# Reviewing a nanobody against the bacterial ribonuclease P protein

A phenylalanine on a helix of the target, the protein component of bacterial ribonuclease P, lay within reach of two nanobody loops at once. Arginines, serines, a glutamate, a second phenylalanine and a patch of β-sheet made up much of the remaining site.

Target sequence: MSPAAGKPPVPGSRHTLPKSERIRRRSEFSALFESGRRIHTGSLTVILGRNPSGTRRLGLVVGRRVAKTAVRRNRMKRLLREFFRLNKHRLPASQDILIVARKDFSSMKCQDLCGELEKALAGRMKA

Starting nanobody: EVQLVESGGGLVQAGGSLGLSCSASGLVDDILFTGWYRQAPGKQREFVARINITDNTKYADTVKGRFTISRDNAKNTVYLQMNSLKPEDTAVYYCSSLDIFLYTYWGQGTLVTVSS

The two are predicted to dock like this:
Amino acid sequence: MSPAAGKPPVPGSRHTLPKSERIRRRSEFSALFESGRRIHTGSLTVILGRNPSGTRRLGLVVGRRVAKTAVRRNRMKRLLREFFRLNKHRLPASQDILIVARKDFSSMKCQDLCGELEKALAGRMKA
Amino acid sequence: EVQLVESGGGLVQAGGSLGLSCSASGLVDDILFTGWYRQAPGKQREFVARINITDNTKYADTVKGRFTISRDNAKNTVYLQMNSLKPEDTAVYYCSSLDIFLYTYWGQGTLVTVSS
Repeated sequence: MSPAAGKPPVPGSRHTLPKSERIRRRSEFSALFESGRRIHTGSLTVILGRNPSGTRRLGLVVGRRVAKTAVRRNRMKRLLREFFRLNKHRLPASQDILIVARKDFSSMKCQDLCGELEKALAGRMKA
Repeated sequence: EVQLVESGGGLVQAGGSLGLSCSASGLVDDILFTGWYRQAPGKQREFVARINITDNTKYADTVKGRFTISRDNAKNTVYLQMNSLKPEDTAVYYCSSLDIFLYTYWGQGTLVTVSS
């Protein structure tokens, strides 16, 4: 067993997004639901809106009705954050993206989830 | 879970007024919108009015100026005041809420009949 204890922290933590990239307030979710463009996929509802800040922001909604355990819900959130982190530069500036989980995709392969998101966002992302 | 119960329906003469109530119970803190839809016999359900958690409202064009939606947070109740009622307003009125998880809840409906 290889000792991995004491790894140095990685600058710019891979596990969180800065506040400027997060949609967090209930009123912002309400506004996006009210006026945003909705795209339904097999596993997700994606809601797109604009913001005045010049940033790309992510909101995530993963409820207990779709995944009963916190471990599964956290895995689902991690998969979605990683997609955003790797692809946010391909989105228009000032883009809000709210992703609502409709199924438990915690066991889905990353490539299949990413493919689902690529299809949902077709024509809205640069290569 | 959210449960919605409508009340206030009934028979009213054209030109009259009627107030509807929608009481919410359960996980009400997650609700983002509450609104009213209606369905006349043989027609599709149509939007009437909605109110969000910051009191922004939206109305169907057919009811603007006649209907007013409001809410009382302390009672978890949304109201629809209907004035200047017309026979074409006759329908079953449904309360509906949308929560932050995008689940939609419906009440059982309350009948409003507007006689000429």

All structures and binding effects here were predicted, and experiments might show otherwise. Residues are numbered sequentially along each chain, without an antibody numbering scheme. Each variant was made from the best design so far, called the parent sequence, and its swaps were carried forward only where stated.

## 1. T54P+I100V

Introducing T54P+I100V brought a decline in predicted binding. Binder Thr54 in CDR2 had rested on target Ser27, and binder Ile100 in CDR3 on target Phe29, but the variant could not be placed reliably. Proline may have distorted its loop, or valine may have been too short to cover the ring.

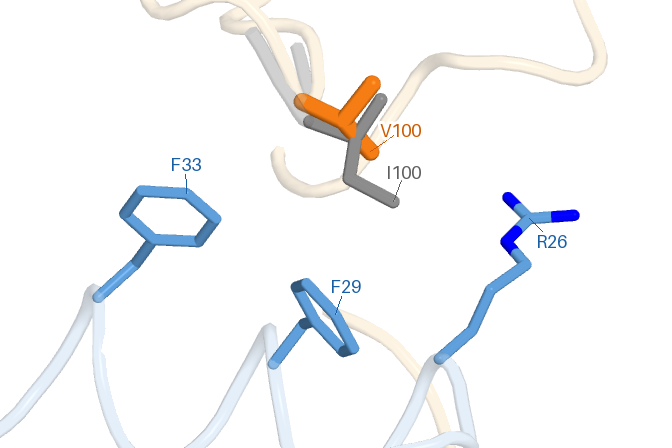
I100V beside target Arg26, Phe29 and Phe33, with the old side chain gray, the new one orange and target residues blue. Here and below, any dashes link polar atoms that lie close in one sampled model; the discussion ignores those that don't recur across predictions.

## 2. F33H+I100D

Carrying F33H+I100D, the modelled complex appeared less stable than that of the parent sequence. Binder Phe33 in CDR1 had lain against target Phe33 and Glu34, and binder Ile100 against target Phe29. No dependable pose emerged, plausibly because polar replacements suited these aromatic surfaces poorly.

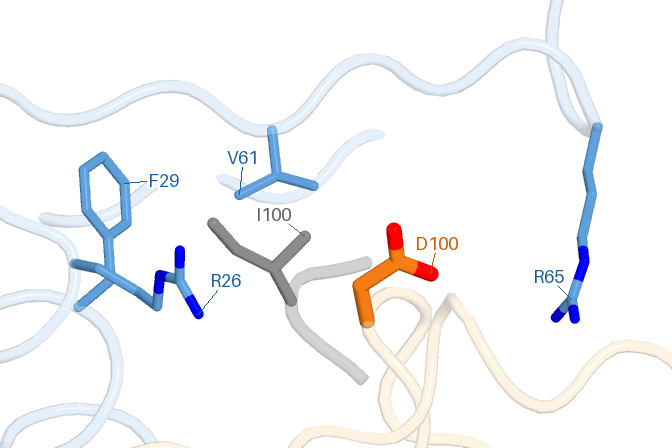
I100D with target Arg26, Phe29, Val61 and Arg65.

## 3. D29S+L98Y

Following D29S+L98Y, predicted binding was essentially unaltered. Binder Ser29 kept the backbone hydrogen bond to target Arg26, and binder Tyr98 hydrogen-bonded to target Arg38, where leucine had had no steady partner. Salt bridges formed elsewhere, while binder Leu32 lost target Phe29. The added polar contacts gave no net benefit.

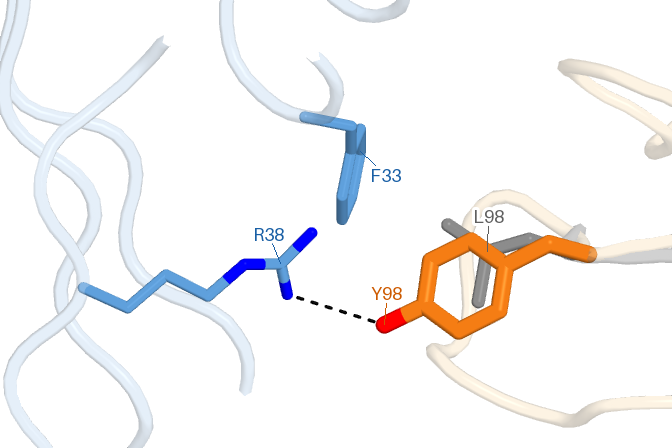
L98Y beside target Phe33 and Arg38.

## 4. N56H+L102M

When N56H+L102M entered the parent sequence, predicted binding improved, and both swaps were kept. In CDR3, Met102 covered target Phe33, Thr45 and Val100 as leucine had. Binder His56 newly grazed target Glu34, and binder Glu1 paired with target Arg65. Flexible methionine may have fitted better between helix and sheet, though neither swap was tested alone here.

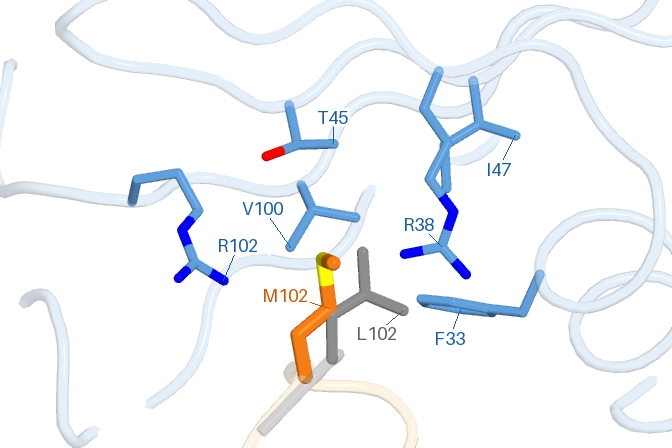
L102M among target Phe33, Thr45, Val100 and Arg102.

## 5. F33Y+R50P+D99S

Introducing F33Y+R50P+D99S produced a steep decline in predicted binding and left the pose uncertain. Binder Phe33 had packed against the target helix and binder Arg50 had formed a salt bridge with target Glu34, whereas binder Asp99 had made no steady contact. Proline may have disrupted the strand leading into CDR2, or the tyrosine hydroxyl may have crowded the interface.

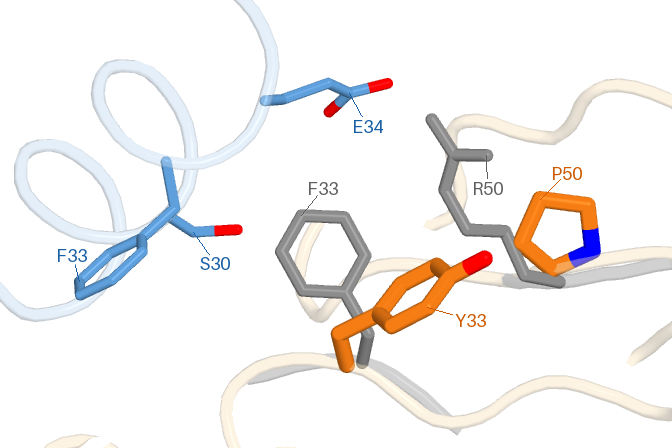
F33Y+R50P laid onto the parent's pose, with target Ser30, Phe33 and Glu34.

## 6. R50K+F101G+Y105D

With R50K+F101G+Y105D, the computed complex appeared about as stable as the parent's. Binder Lys50 lost the bridge to target Glu34, and binder Gly101 traded packing on target Val61 and Gly63 for a backbone hydrogen bond to target Arg102. Target Arg65 paired with binder Asp105 instead of Glu1. Gains and losses may have cancelled.

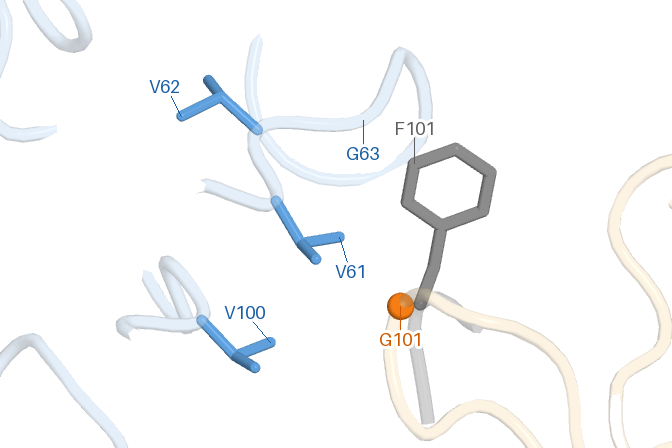
F101G beside target Val61, Val62, Gly63 and Val100.

## 7. N52S+M102L

After N52S+M102L, expected binding was much the same. Binder Asn52 had hydrogen-bonded to target Glu34, which serine only brushed, and binder Leu102 kept methionine's partners. This suggested that either hydrophobic side chain could serve there, and that methionine alone might not explain the gain in variant 4.

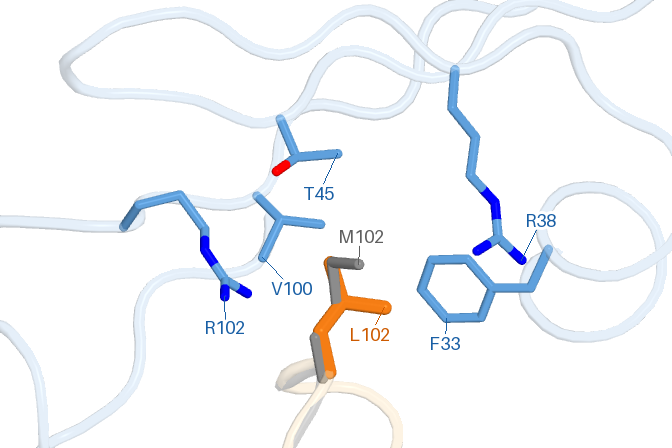
M102L among target Phe33, Thr45 and Val100.

## 8. I53V+T54V+I100M

When I53V+T54V+I100M was introduced, predicted binding improved, giving a new parent sequence. Binder Val53 stayed on target Arg26 but exchanged Ser30 for Ser27, which binder Val54 touched lightly. Target Ser30 now met binder Phe33 and Asn52, while binder Met100 retained target Phe29. The smaller residue at 53 may have let its neighbours settle against the helix.

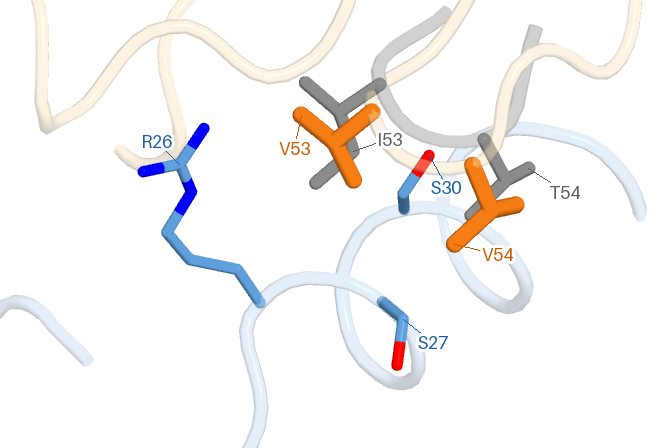
I53V+T54V with target Arg26, Ser27 and Ser30.

## 9. D29R+F101L+Y105R

Introducing D29R+F101L+Y105R gave a decline in computed binding. Binder Arg29 preserved the backbone bond to target Arg26, but binder Leu101 only skimmed target Val61 to Gly63, where phenylalanine had packed. Binder Arg105 lost tyrosine's hydrogen bond to target Arg65. Extra positive charge was probably unwelcome near these target arginines.

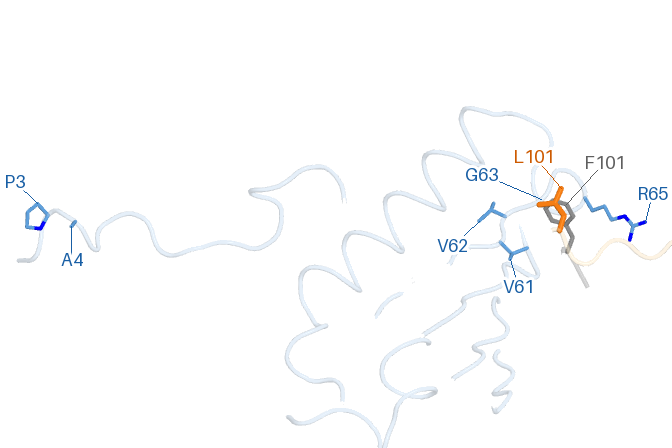
F101L beside target Val61, Val62, Gly63 and Arg65.

## 10. I31L+L32V+Y103R

Carrying I31L+L32V+Y103R, the modelled complex appeared far less stable, with no trustworthy pose. Binder Ile31 had held target Arg26 by a backbone bond, binder Leu32 had spanned target Arg26, Phe29, Ser30 and Phe33, and binder Tyr103 had leaned on target Arg65. Shortening that central leucine or setting arginine against arginine could each have been costly.

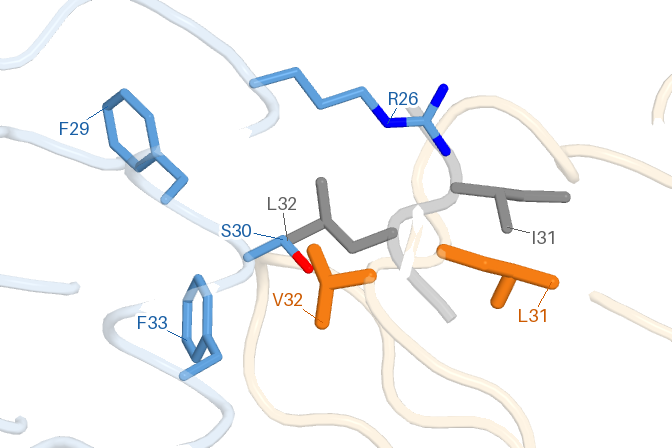
I31L+L32V with target Arg26, Phe29, Ser30 and Phe33.

## 11. R50F+Y103L+Y105S

Following R50F+Y103L+Y105S, predicted binding was sharply reduced, and the nanobody's placement became unclear. The swaps removed a charged partner of target Glu34 and both tyrosines that had met target Arg65. Since variant 6 had tolerated losing the Glu34 bridge, that loss alone seemed an insufficient explanation.

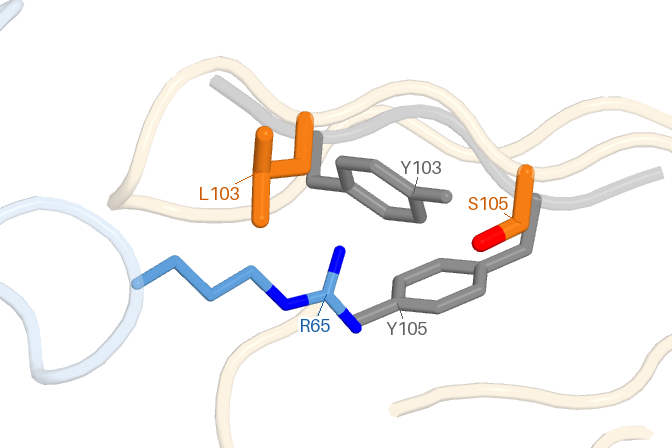
Y103L+Y105S beside target Arg65.

## 12. F33V+V53W+Y105K

When F33V+V53W+Y105K entered the parent sequence, predicted binding weakened greatly, and no reliable arrangement was found. Binder Phe33 had covered target Ser30, Phe33 and Glu34, probably too broad a surface for valine. Tryptophan may also have crowded target Arg26 and Ser27, and lysine may have repelled target Arg65.

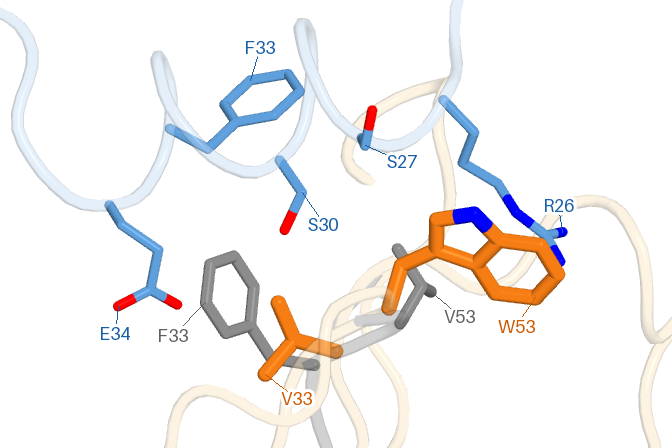
F33V+V53W with target Arg26, Ser27, Ser30, Phe33 and Glu34.

## 13. N52S+L98F+F101H

Introducing N52S+L98F+F101H yielded an improvement in predicted binding, and all three swaps were carried forward. Binder Phe98 packed against target Phe33, which leucine had scarcely reached. Binder His101 kept only target Val61, binder Ser52 gave up hydrogen bonds to target Ser30 and Glu34, and binder Glu1 regained target Arg65. The new aromatic contact plausibly outweighed the losses, although it was not isolated.

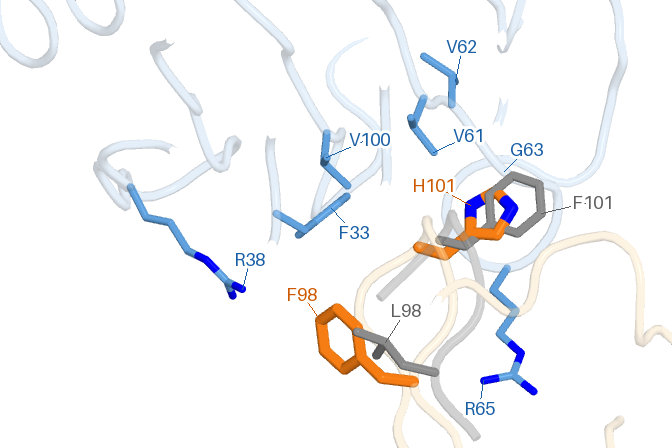
L98F+F101H with target Phe33, Arg38, Val61 and Arg65.

## 14. V53E+Y103F

With V53E+Y103F, the computed complex appeared much less stable than the parent's. Binder Glu53 added a salt bridge to target Arg26 and a hydrogen bond to target Ser30, and binder Phe103 stayed on target Arg65. However, binder Leu32 lost target Phe29 and binder Phe33 lost target Ser30. Accommodating glutamate may have disturbed CDR1 packing, though the missing tyrosine hydroxyl could also have mattered.

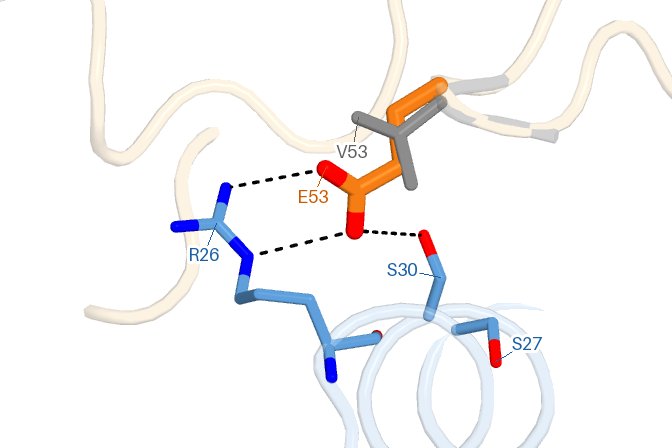
V53E beside target Arg26, Ser27 and Ser30.

## 15. D29S+Y105N

Following D29S+Y105N, predicted binding was enhanced, and this variant became the parent sequence. Binder Ser29 maintained the backbone bond to target Arg26, while binder Asn105 shed tyrosine's faint contact with target Arg65. These contacts did not explain the gain.

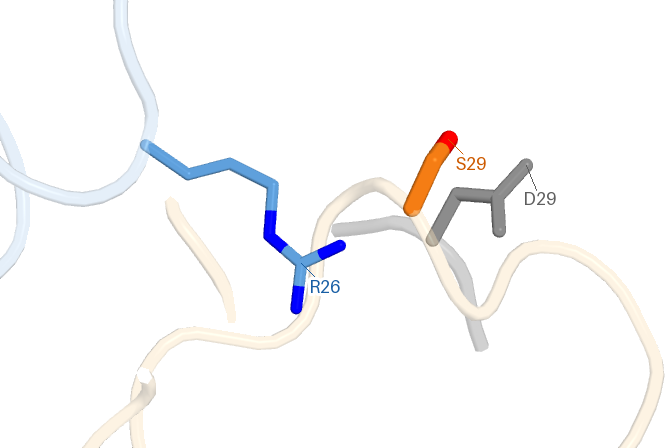
D29S beside target Arg26.

## 16. S29N+I31A+F33I

When S29N+I31A+F33I was introduced, modelled binding weakened severely. Binder Asn29 and Ala31 both retained backbone bonds to target Arg26. Binder Ile33, however, merely grazed target Glu34 and no longer met target Ser30 or Phe33. Losing the ring was the likeliest cause, although alanine may also have supported CDR1 less well.

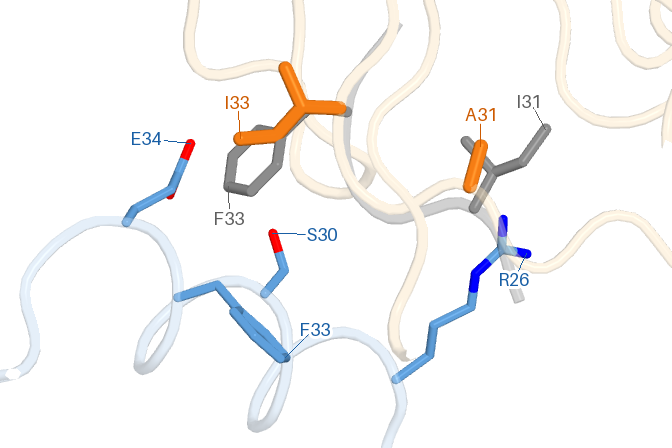
I31A+F33I with target Arg26, Ser30, Phe33 and Glu34.

## 17. I31W+Y103H

Introducing I31W+Y103H led to a large decline in predicted binding, without a credible pose. Bulky tryptophan may have displaced the CDR1 backbone from target Arg26, and histidine may have offered target Arg65 a poorer surface than tyrosine's larger ring.

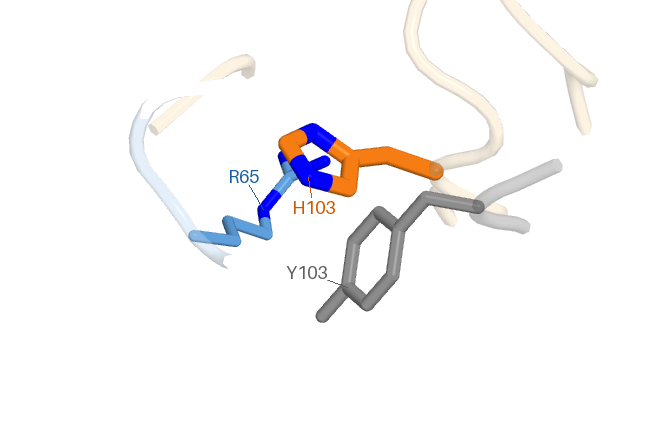
Y103H laid onto the parent's pose, beside target Arg65.

## 18. V53G+V54S

Carrying V53G+V54S, the modelled complex appeared far less stable than the parent's. The binder's two valines had packed against target Arg26 and Ser27, whereas glycine and serine made only glancing contact with target Ser30 and Ser27, respectively. CDR2 probably lost both nonpolar surface and rigidity.

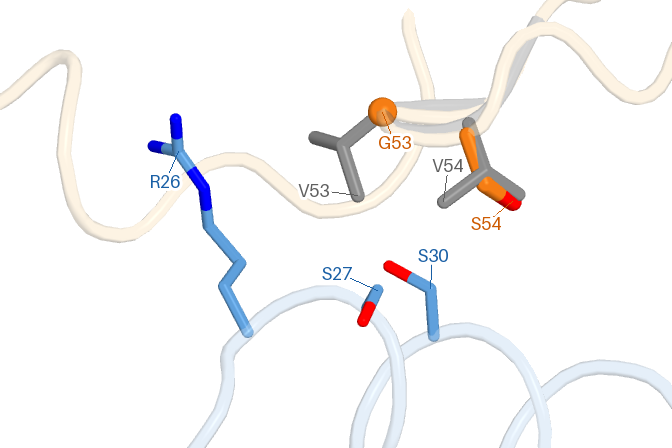
V53G+V54S with target Arg26, Ser27 and Ser30.

## What the target wanted

Variant 15 was the best overall and was predicted to bind far better than the starting nanobody, with a confidently modelled interface. It carried D29S+N52S+I53V+T54V+N56H+L98F+I100M+F101H+L102M+Y105N.

Final sequence: EVQLVESGGGLVQAGGSLGLSCSASGLVSDILFTGWYRQAPGKQREFVARISVVDHTKYADTVKGRFTISRDNAKNTVYLQMNSLKPEDTAVYYCSSFDMHMYTNWGQGTLVTVSS

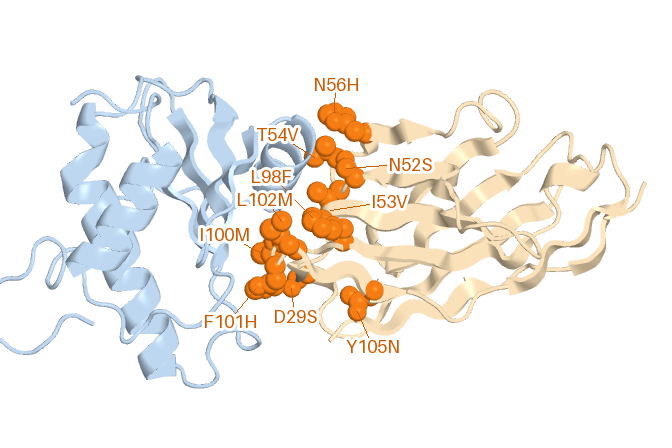
The final complex, with the target pale blue, the binder pale orange and side chains that differ from the start as orange spheres.

The predictions favored hydrophobic coverage of target Phe29 and Phe33. On the binder, that meant Leu32 and Phe33 in CDR1, with Phe98, Met100 and methionine or leucine at 102 in CDR3. They also favored backbone bonds from binder Ser29 and Ile31 to target Arg26, compact valines at binder 53 and 54, and binder Tyr103 against target Arg65. Binder Arg50 and His56 supplied polar partners for target Glu34, while binder positions 29, 52, 101 and 105 accepted some variety.

Because swaps came in groups, individual preferences remained inferences. Still, every variant that altered binder Ile31, Leu32, Phe33 or Tyr103 fared worse. The predictions also argued against proline in CDR2, glycine, tryptophan or glutamate at binder 53, valine or aspartate at binder 100, and added positive charge near target Arg65. Overall, they favored preserving close packing on the helix over adding salt bridges.